# Designing an antibody Fv against SepF

The starting design is an antibody Fv, with heavy and light variable domains, modelled against the cell division protein SepF from environmental samples. All structures and outcomes here are computational predictions, and none comes from an assay.

Target sequence: MIVHRAVLDDITGIPDILDWLSDGDIVILEMSRLLTAETELKMAVDKIQSFVEADMAGEVIRLGQSRLLLLPSTFDISEGESFAY

Starting design: VH: QVQLVQSGAEVKKPGASVKVSCRASGYTFSISLISWVRQAPGQGLEWMGWIRLKRGTADYSQKLQGRVTMTTDTSTNTVYMELRTLQSDDTAVYYCARHHGPGITLEGEEDPYVWGQGTTVTVSS VL: DVVMTQSPLSLPVTLGQPASISCRSSQSLLLSNGESMLNWFQQGPGQSPRRLIYKASNRASGVPDRFSGSGSGTDFTLKISRVEAEDVGVYYCMQDFQIPYTFGGGTKVEIK

The two are predicted to dock like this:
Amino acid sequence: MIVHRAVLDDITGIPDILDWLSDGDIVILEMSRLLTAETELKMAVDKIQSFVEADMAGEVIRLGQSRLLLLPSTFDISEGESFAY
Amino acid sequence: QVQLVQSGAEVKKPGASVKVSCRASGYTFSISLISWVRQAPGQGLEWMGWIRLKRGTADYSQKLQGRVTMTTDTSTNTVYMELRTLQSDDTAVYYCARHHGPGITLEGEEDPYVWGQGTTVTVSS
Amino acid sequence: DVVMTQSPLSLPVTLGQPASISCRSSQSLLLSNGESMLNWFQQGPGQSPRRLIYKASNRASGVPDRFSGSGSGTDFTLKISRVEAEDVGVYYCMQDFQIPYTFGGGTKVEIK
């Protein structure tokens, strides 16, 4: 299991992201290069969200202003549960 | 690190087929695409197509469409390239190369763009 | 298809002197984010190619700083500030903007 840190330069980068997630890896995706391209940003988020949440039952989580955390189905987000700590 | 190891040299007659293997070892989860590139003797490099290792989906150059098939075996991290109906101008060194597709930049790591050692295919009567 | 044109085809150089290789594409390789999808590879005698430059100007890991790439859109240059004996071989530009990916015809660098 690998955590990938990547910048999405345009929508042609999405297939690599989907392949990583299909391997059970985690992706932290920087979207800042698309923030001024609103239509392309929406297309990218929609495509990623559809694959992650609909197709593989994973999670898409916004991290701050410009990043997404993409989780495959083998991970859950803990709400209301204390971290072991 | 990622290494690509290809199958050995082959000698074929015109009209035959050849199937070359490319096995990824080392750091296999970083491999997204395997391209095949060939180089005729004394000539430049020609991209033949690519395949996504996990999805098994391929895109071929139009010049070779219909004669080339790429397949994967994900259990062994191996890609196969088969070229059919060989002619003498198919004599070349065939390379596999690992890379990411366009549209993405890795943070903290360079996209390695690693090449296999090459497989010499000789087509002669 | 995107046609990649390199010049010169042969480049005899003196050790320690600069070398410069041109690559021109038949269409722009520029992405909307301002980056150009142009690579430079070196192929030593009897060896597999290795990448020197990606996205027109970024030096690949382990590549000496005497190699630099410049240019944008359709016109690109690879420079070697001081040629060393190990720099002999054939240099190729390649576009990875769109499939089919295409290579320039190569520039053979040799020590005169």
């Amino acid at each position: 299991m690998i955590v990938h840190r990547a910048v999405l330069d345009d929508i042609t980068g999405i297939p690599d992201i989907l392949d990583w997630l299909s391997d059970g890896d985690i992706v932290i995706l920087e979207m800042s290069r698309l923030l001024t391209a609103e239509t392309e940003l929406k297309m990218a988020v929609d495509k990623i969200q559809s694959f992650v949440e609909a197709d593989m039952a994973g999670e898409v989580i916004r991290l701050g202003q410009s990043r997404l955390l993409l989780l495959p189905s083998t991970f859950d987000i803990s709400e209301g549960e204390s971290f072991a700590y | 690190q990622v290494q690509l190891v290809q199958s050995g040299a082959e000698v074929k007659k015109p009209g035959a087929s050849v199937k070359v293997s490319c096995r990824a070892s080392g750091y296999t989860f970083s491999i997204s695409l395997i391209s095949w590139v060939r180089q005729a003797p004394g000539q430049g490099l020609e991209w033949m197509g690519w395949i996504r290792l996990k999805r098994g989906t391929a895109d071929y150059s139009q010049k070779l469409q219909g004669r080339v098939t790429m397949t994967t075996d994900t259990s062994t991290n191996t890609v196969y390239m088969e070229l059919r109906t060989l002619q003498s101008d198919d004599t070349a060194v065939y390379y596999c190369a690992r890379h990411h597709g366009p549209g993405i930049t890795l943070e903290g790591e360079e996209d390695p763009y690693v090449w296999g050692q090459g497989t010499t295919v000789t087509v002669s009567s | 298809d995107v046609v990649m044109t390199q010049s010169p085809l042969s480049l005899p150089v003196t050790l320690g002197q600069p070398a410069s290789i041109s690559c021109r594409s038949s269409q722009s390789l520029l992405l909307s984010n301002g980056e150009s999808m142009l690579n430079w590879f070196q192929q030593g005698p009897g060896q597999s190619p290795r990448r020197l430059i990606y996205k027109a100007s970024n030096r690949a890991s382990g590549v000496p700083d005497r190699f630099s790439g410049s240019g944008s859109g359709t016109d690109f240059t690879l420079k070697i500030s001081r040629v060393e004996a190990e720099d002999v071989g054939v240099y190729y530009c390649m576009q990875d903007f769109q499939i089919p990916y295409t290579f320039g015809g190569g520039t053979k660098v040799e020590i005169k």

Numbering is sequential along each chain, not by an antibody scheme. Heavy CDR-H3 runs along a target strand and the loop after it, making backbone hydrogen bonds to target R5, V7, D9 and D10. Heavy I104 and L106 lie against W20 on a neighbouring target helix, whose D16, D19 and D23 pair with basic residues of CDR-H2. The light chain sits by target D9, D10 and R33.

Each variant is made from, and compared with, the best design so far, called the reference.

## 1. Heavy 29, 52, 54 and 103

The heavy mutations are F to M at position 29, R to P at 52, K to H at 54 and G to R at 103. The variant is predicted to bind far worse and is discarded.

It has no reliable pose. Heavy R52 and K54 supply salt bridges to the target helix in the reference, and G103 bonds to the backbone of target D9 and D10. Disturbing either region could account for the loss.

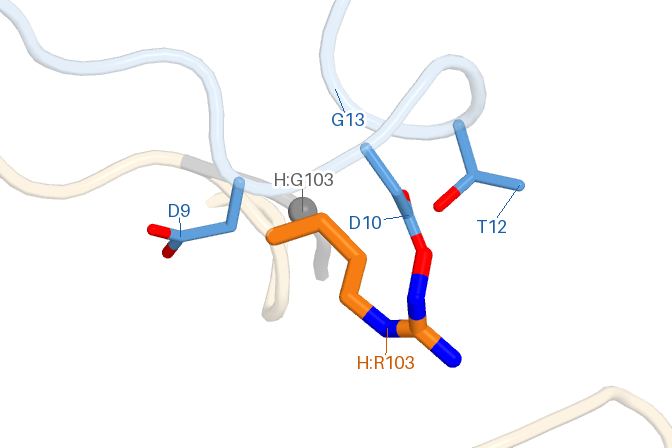
Heavy G to R at position 103 near target D9, D10, T12 and G13, with the old side chain gray, the new one orange and the target's residues blue. Dashes in these pictures mark polar contacts in a single prediction; only those that persist from model to model count as bonds in the text.

## 2. Heavy 107 and light 32

With E to V at heavy position 107 and S to A at light position 32, the variant outperforms the reference in silico and replaces it.

Heavy E107 sits close to the similarly charged target E30. Valine removes that charge, keeps the backbone bond to target R5 and packs against R5 and A6. Light 32 gives up a marginal contact with target E40, while heavy S30 settles against target W20. Relieved repulsion is a plausible explanation, though neither mutation is tested alone.

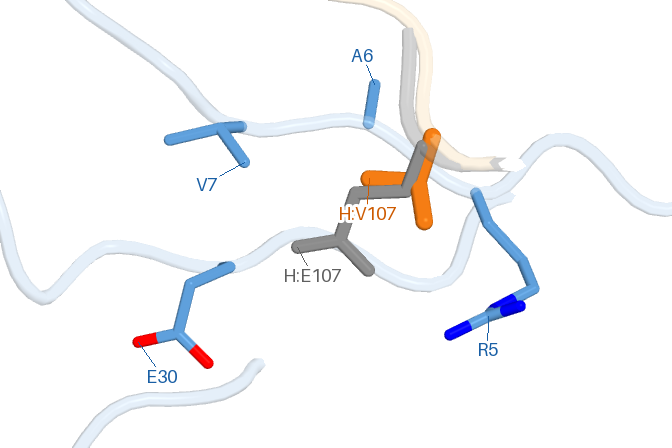
Heavy E to V at position 107, with target R5, A6, V7 and E30.

## 3. Heavy 27, 32, 103 and 105

This variant carries heavy Y to I at position 27, S to R at 32, G to D at 103 and T to S at 105. It underperforms badly in silico, so the reference stays.

No dependable complex emerges. The mutations affect hydrogen bonds from heavy S32 to target D16 and from heavy T105 to target D9. Aspartate at heavy 103 also brings negative charge to an acidic loop, which may add to the damage.

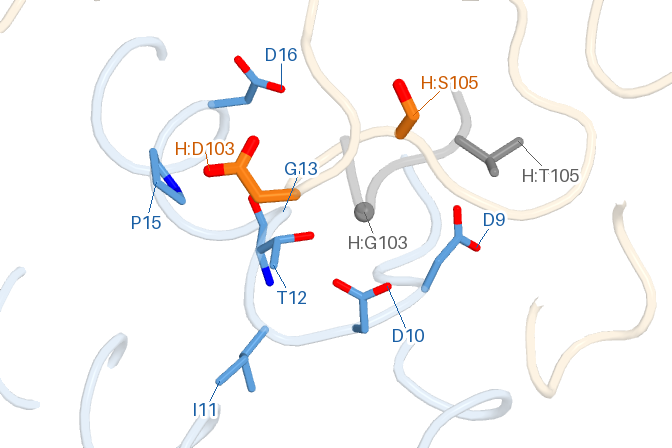
Heavy G to D at position 103 and T to S at 105, overlaid on the reference pose near target D9, D10, G13 and D16.

## 4. Heavy 29, 32, 55 and 103

Heavy F to S at position 29, S to I at 32, R to Y at 55 and G to D at 103 go in together. Predicted binding is much worse, and none is kept.

The pose is uncertain. Isoleucine cannot reproduce the heavy S32 hydrogen bond to target D16, nor tyrosine the heavy R55 salt bridge to target D19. Heavy G103 is also replaced, so the causes are confounded.

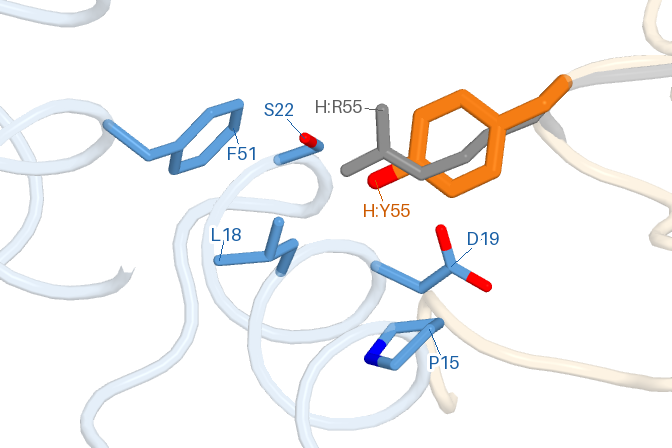
Heavy R to Y at position 55, overlaid on the reference pose near target P15, L18, D19 and S22.

## 5. Heavy 52 and 106

Pairing heavy R to V at position 52 with L to M at 106 gives a variant predicted to bind far worse, and it is dropped.

Methionine still rests on target W20, as leucine does. Valine, however, loses the arginine's packing on target P15 and its salt bridges to D16 and D19, and heavy R55 loses its bridge to D19 too. Weaker charge pairing with the helix is the likelier cause.

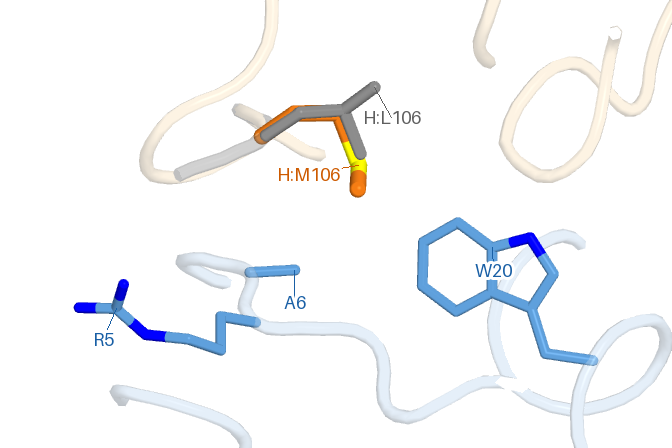
Heavy L to M at position 106, with target R5, A6 and W20.

## 6. Heavy 103

The only mutation is heavy G to A at position 103. The variant falls far below the reference in silico and is set aside.

One added methyl group leaves the complex without a reliable pose. Glycine here bonds to the backbone of target D9 and D10, and it probably permits a close approach or a backbone turn that other residues make difficult. This sensitivity may also explain variants 1, 3 and 4.

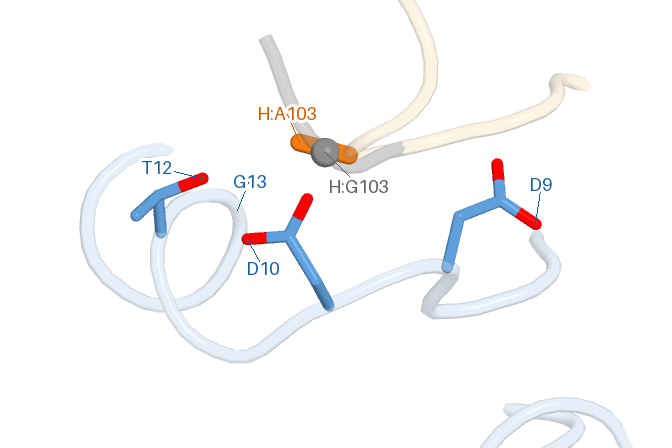
Heavy G to A at position 103, with target D9, D10, T12 and G13.

## 7. Heavy 29, 100, 103 and 105

Here the heavy chain takes F to L at position 29, H to Q at 100, G to A at 103 and T to N at 105. It is predicted to bind much worse and goes no further.

The Fv cannot be placed with confidence. Alanine at heavy 103 does this by itself, so little can be learned about the other positions, which contact target I2, D16, V7 and D9 in the reference.

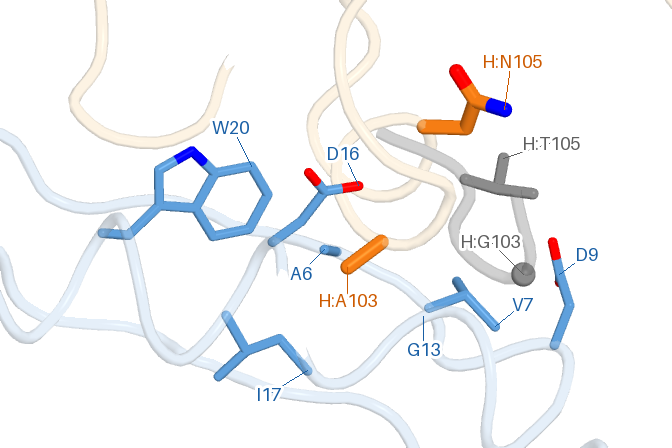
Heavy G to A at position 103 and T to N at 105, overlaid on the reference pose near target V7, D9, G13 and D16.

## 8. Heavy 102 to 105

The mutations are heavy P to L at position 102, G to N at 103, I to Y at 104 and T to V at 105. The variant underperforms by a wide margin in silico, leaving the reference in place.

There is no convincing pose. Heavy I104 normally nestles between the target's strand and helix, against A6, G13, D16, I17 and W20. Tyrosine may be too large there, although losing heavy G103 could be enough.

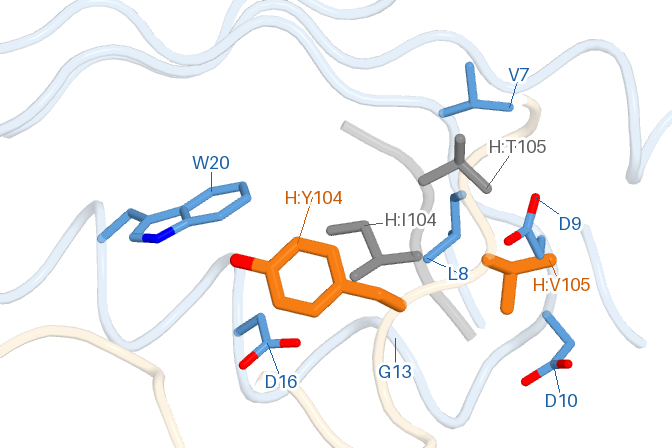
Heavy I to Y at position 104 and T to V at 105, overlaid on the reference pose near target V7, D9, G13, D16 and W20.

## 9. Heavy 30, 52, 101 and 106

This variant combines heavy S to D at position 30, R to I at 52, G to Y at 101 and L to D at 106. Its predicted binding is far worse, and it is discarded.

The pose is unresolved even with heavy G103 intact. Possible causes include losing the heavy R52 salt bridges, crowding target D16 with tyrosine, and putting a charge where leucine covers target W20.

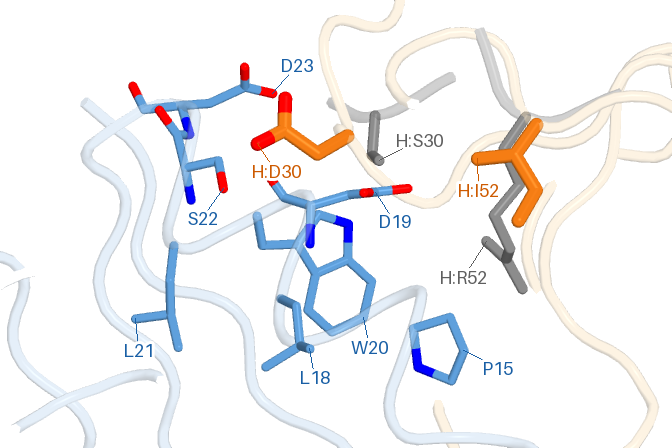
Heavy R to I at position 52 and S to D at 30, overlaid on the reference pose near target P15, D19, W20 and D23.

## 10. Heavy 106

Heavy L to I at position 106 is made alone. The variant is predicted to bind better and becomes the reference.

Both side chains pack against target W20, and the differences appear around them. Heavy I31 gains contact with W20, while heavy P102 and G103 engage target T12. Heavy F29 leaves target I2, heavy S32 loses its bond to target D16, and heavy R52 its bridge to target D19. Isoleucine's shape may seat the loop better, but these exchanges do not clearly explain the gain.

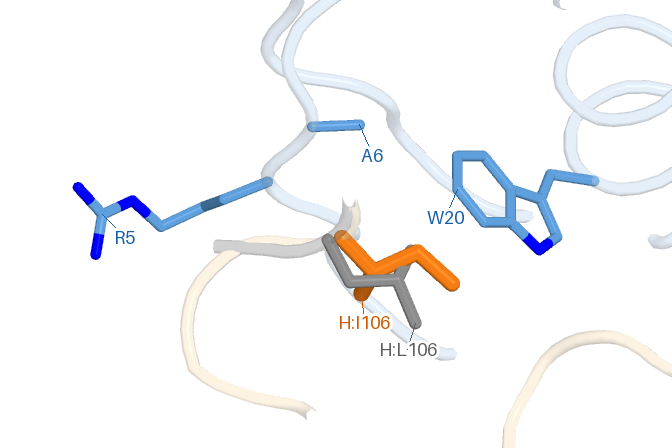
Heavy L to I at position 106, with target R5, A6 and W20.

## 11. Heavy 30, 31, 55 and 106

With heavy S to Y at position 30, I to V at 31, R to Y at 55 and I to L at 106, the variant underperforms heavily in silico. The reference is retained.

Heavy Y30 reaches further, to target I2 and H4. But V31 only grazes target W20, and Y55 touches target D19 without a salt bridge. These losses, with the reversal of the previous gain at heavy 106, probably outweigh the added packing.

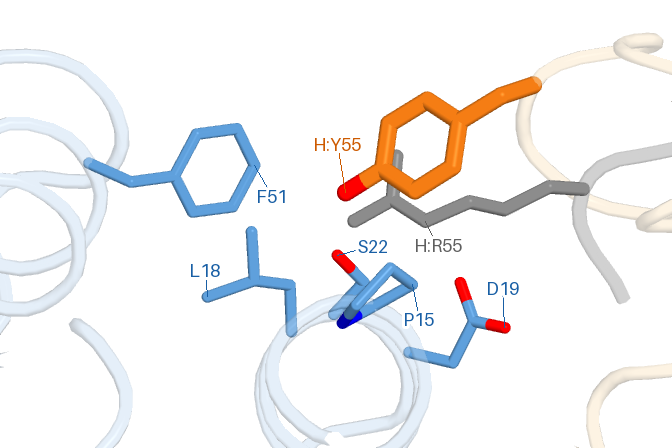
Heavy R to Y at position 55, with target P15, L18, D19 and S22.

## 12. Heavy 101 and 105, light 31 and 35

The heavy mutations are G to S at position 101 and T to R at 105, and the light ones are L to K at 31 and E to D at 35. Together they outperform the reference in silico, and all are carried forward.

Heavy S101 hydrogen-bonds to target D16, which glycine only brushes. Heavy R105 keeps the backbone bond to target V7 and turns a hydrogen bond with D9 into a salt bridge. Light K31 adds a bridge to target D10, and light D35 preserves the one to target R33.

Matching the acidic loop with positive charge appears to outweigh placing heavy R105 near target R33 and light D35 near target D9. No single mutation can take the credit.

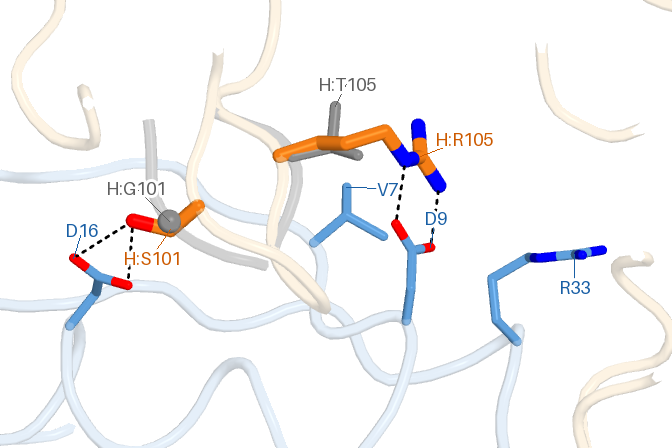
Heavy T to R at position 105 and G to S at 101, with target V7, D9, D16 and R33.

## 13. Heavy 55, 103 and 105, light 32

Heavy R to T at position 55, G to L at 103 and R to N at 105 accompany light A to Y at 32. The result is predicted to bind far worse and is not kept.

No trustworthy pose is found. The variant removes the arginines that pair with target D19 and D9, replaces heavy G103, and adds bulk near target A37 and E40. Any of these could contribute.

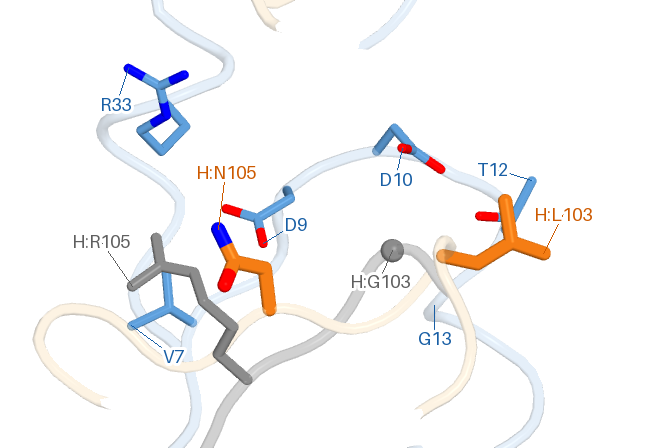
Heavy R to N at position 105 and G to L at 103, overlaid on the reference pose near target V7, D9, D10 and R33.

## 14. Heavy 28, 29, 30 and 112

The heavy chain receives T to I at position 28, F to S at 29, S to D at 30 and P to K at 112. Predicted binding is better, making this the new reference.

Heavy D30 packs against target W20, where serine makes only slight contact. The other mutated positions have no stable target contact before or after, so the contacts explain little. Heavy S29 and D30 appear in variants 4 and 9 respectively, a reminder that a poor combination can hide tolerable mutations.

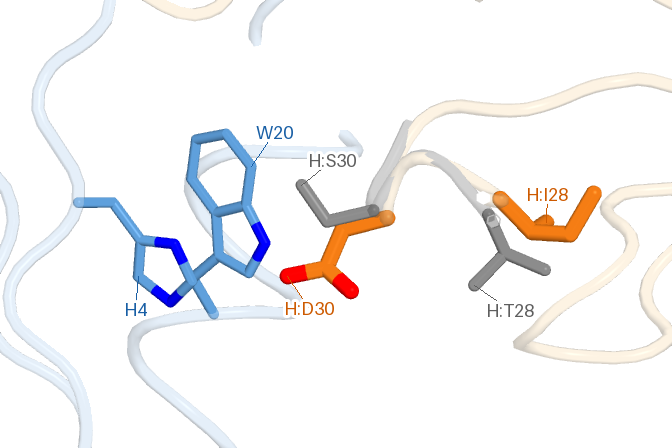
Heavy S to D at position 30 and T to I at 28, with target H4 and W20.

## 15. Heavy 103 and 106

Heavy G to F at position 103 with I to V at 106 underperforms sharply in silico. Neither mutation is adopted.

Phenylalanine retains the backbone bonds to target D9 and D10 and adds packing on D10 and T12, while valine still touches target W20. Heavy S101 loses its bond to target D16. The loop may be strained by losing glycine, though valine's share is unknown.

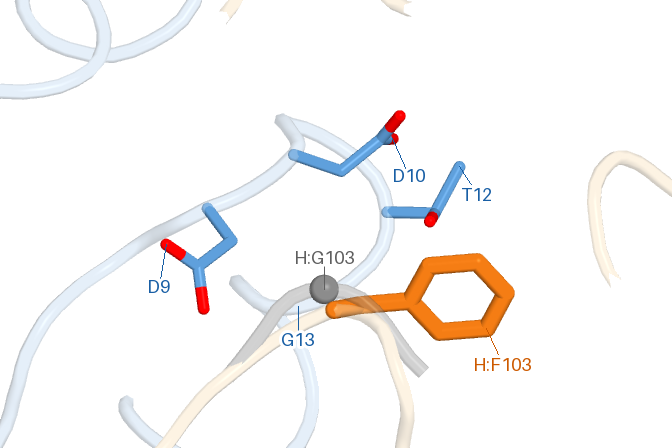
Heavy G to F at position 103, with target D9, D10, T12 and G13.

## 16. Heavy 103

The single mutation is heavy G to P at position 103. This variant is predicted to bind much worse, and glycine stays.

Proline keeps backbone bonding to the target loop and packs against target T12 and G13. However, heavy I104 loses contact with G13, and heavy I31 with target D16. A new bridge from light K55 to target D9 comes with light D35 approaching that same acid. As with alanine, the result suggests that this position needs glycine's small size or backbone freedom.

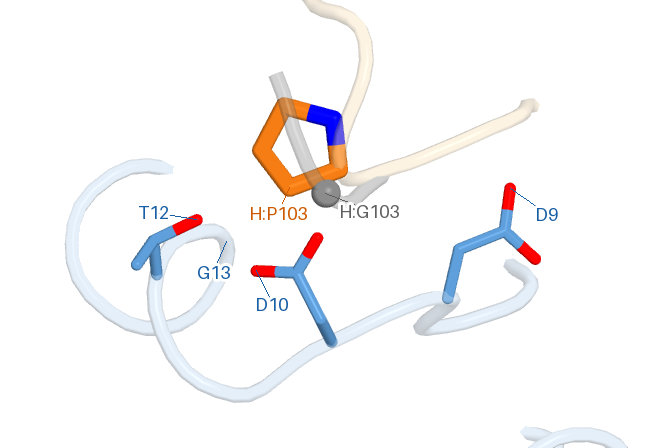
Heavy G to P at position 103, with target D9, D10, T12 and G13.

## 17. Heavy 31, 101, 105 and 107

The mutations are heavy I to N at position 31, S to H at 101, R to V at 105 and V to Y at 107. The variant underperforms in silico, so the reference stands.

The backbone bonds to target R5 and V7 survive, but side-chain contacts thin out. Heavy N31 leaves target W20, and heavy H101 trades the bond to target D16 for packing on T12. Heavy V105 cannot form a salt bridge with target D9, although light K55 gains one, and heavy Y107 loses target A6. These losses probably add up.

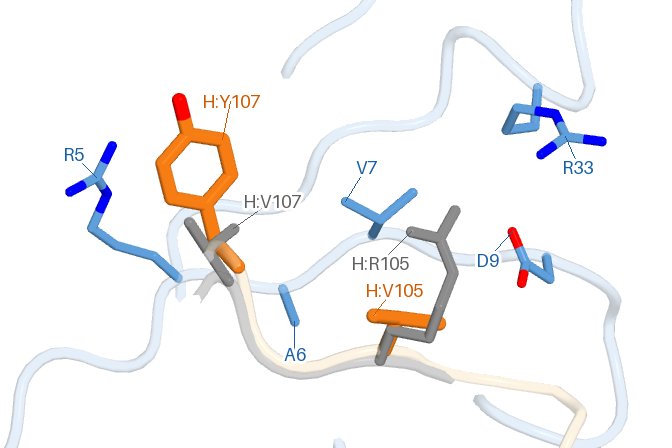
Heavy R to V at position 105 and V to Y at 107, with target R5, A6, V7, D9 and R33.

## The resulting design

Variant 14 is the best overall, combining its mutations with those of variants 2, 10 and 12. It is predicted to bind far better than the starting design, with a confidently modelled interface.

Final design: VH: QVQLVQSGAEVKKPGASVKVSCRASGYISDISLISWVRQAPGQGLEWMGWIRLKRGTADYSQKLQGRVTMTTDTSTNTVYMELRTLQSDDTAVYYCARHHSPGIRIVGEEDKYVWGQGTTVTVSS VL: DVVMTQSPLSLPVTLGQPASISCRSSQSLLKANGDSMLNWFQQGPGQSPRRLIYKASNRASGVPDRFSGSGSGTDFTLKISRVEAEDVGVYYCMQDFQIPYTFGGGTKVEIK

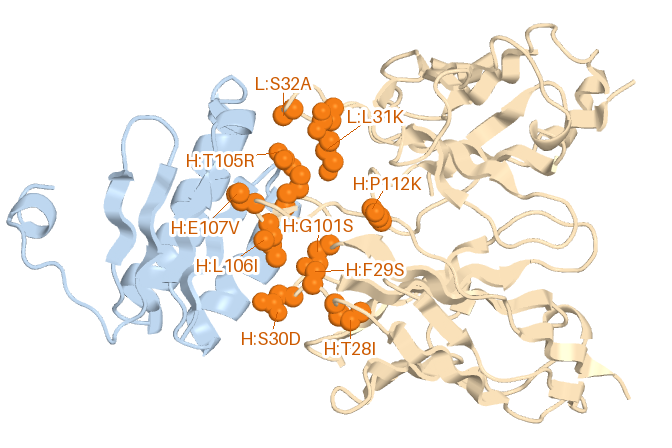
The whole final complex, with the target pale blue, the binder pale orange and side chains that differ from the start as orange spheres.

## What this target wants from a binder

The predictions favor a CDR-H3 that pairs its backbone with the target's strand and loop through heavy 103, 105 and 107. Glycine at heavy 103 is the clearest preference, since every variant replacing it is predicted to bind far worse.

The favored design has branched hydrophobic side chains at the centre. Heavy I104 sits between strand and helix, heavy I31 and I106 cover target W20 alongside D30, and heavy V107 rests on target R5 and A6. Of these, only isoleucine over leucine at 106 is shown by a single mutation.

Around that core, the predictions favor complementary polar groups: heavy R55 for target D19 and D23, heavy R105 for D9, light K31 for D10, heavy S101 for D16 and light D35 for R33. The evidence for these comes from combined mutations.

They argue against any side chain at heavy 103 and, less directly, against an acid at heavy 107 or the removal of CDR-H2's arginines. Extra packing does not appear to compensate for a disturbed loop or lost charge pairing.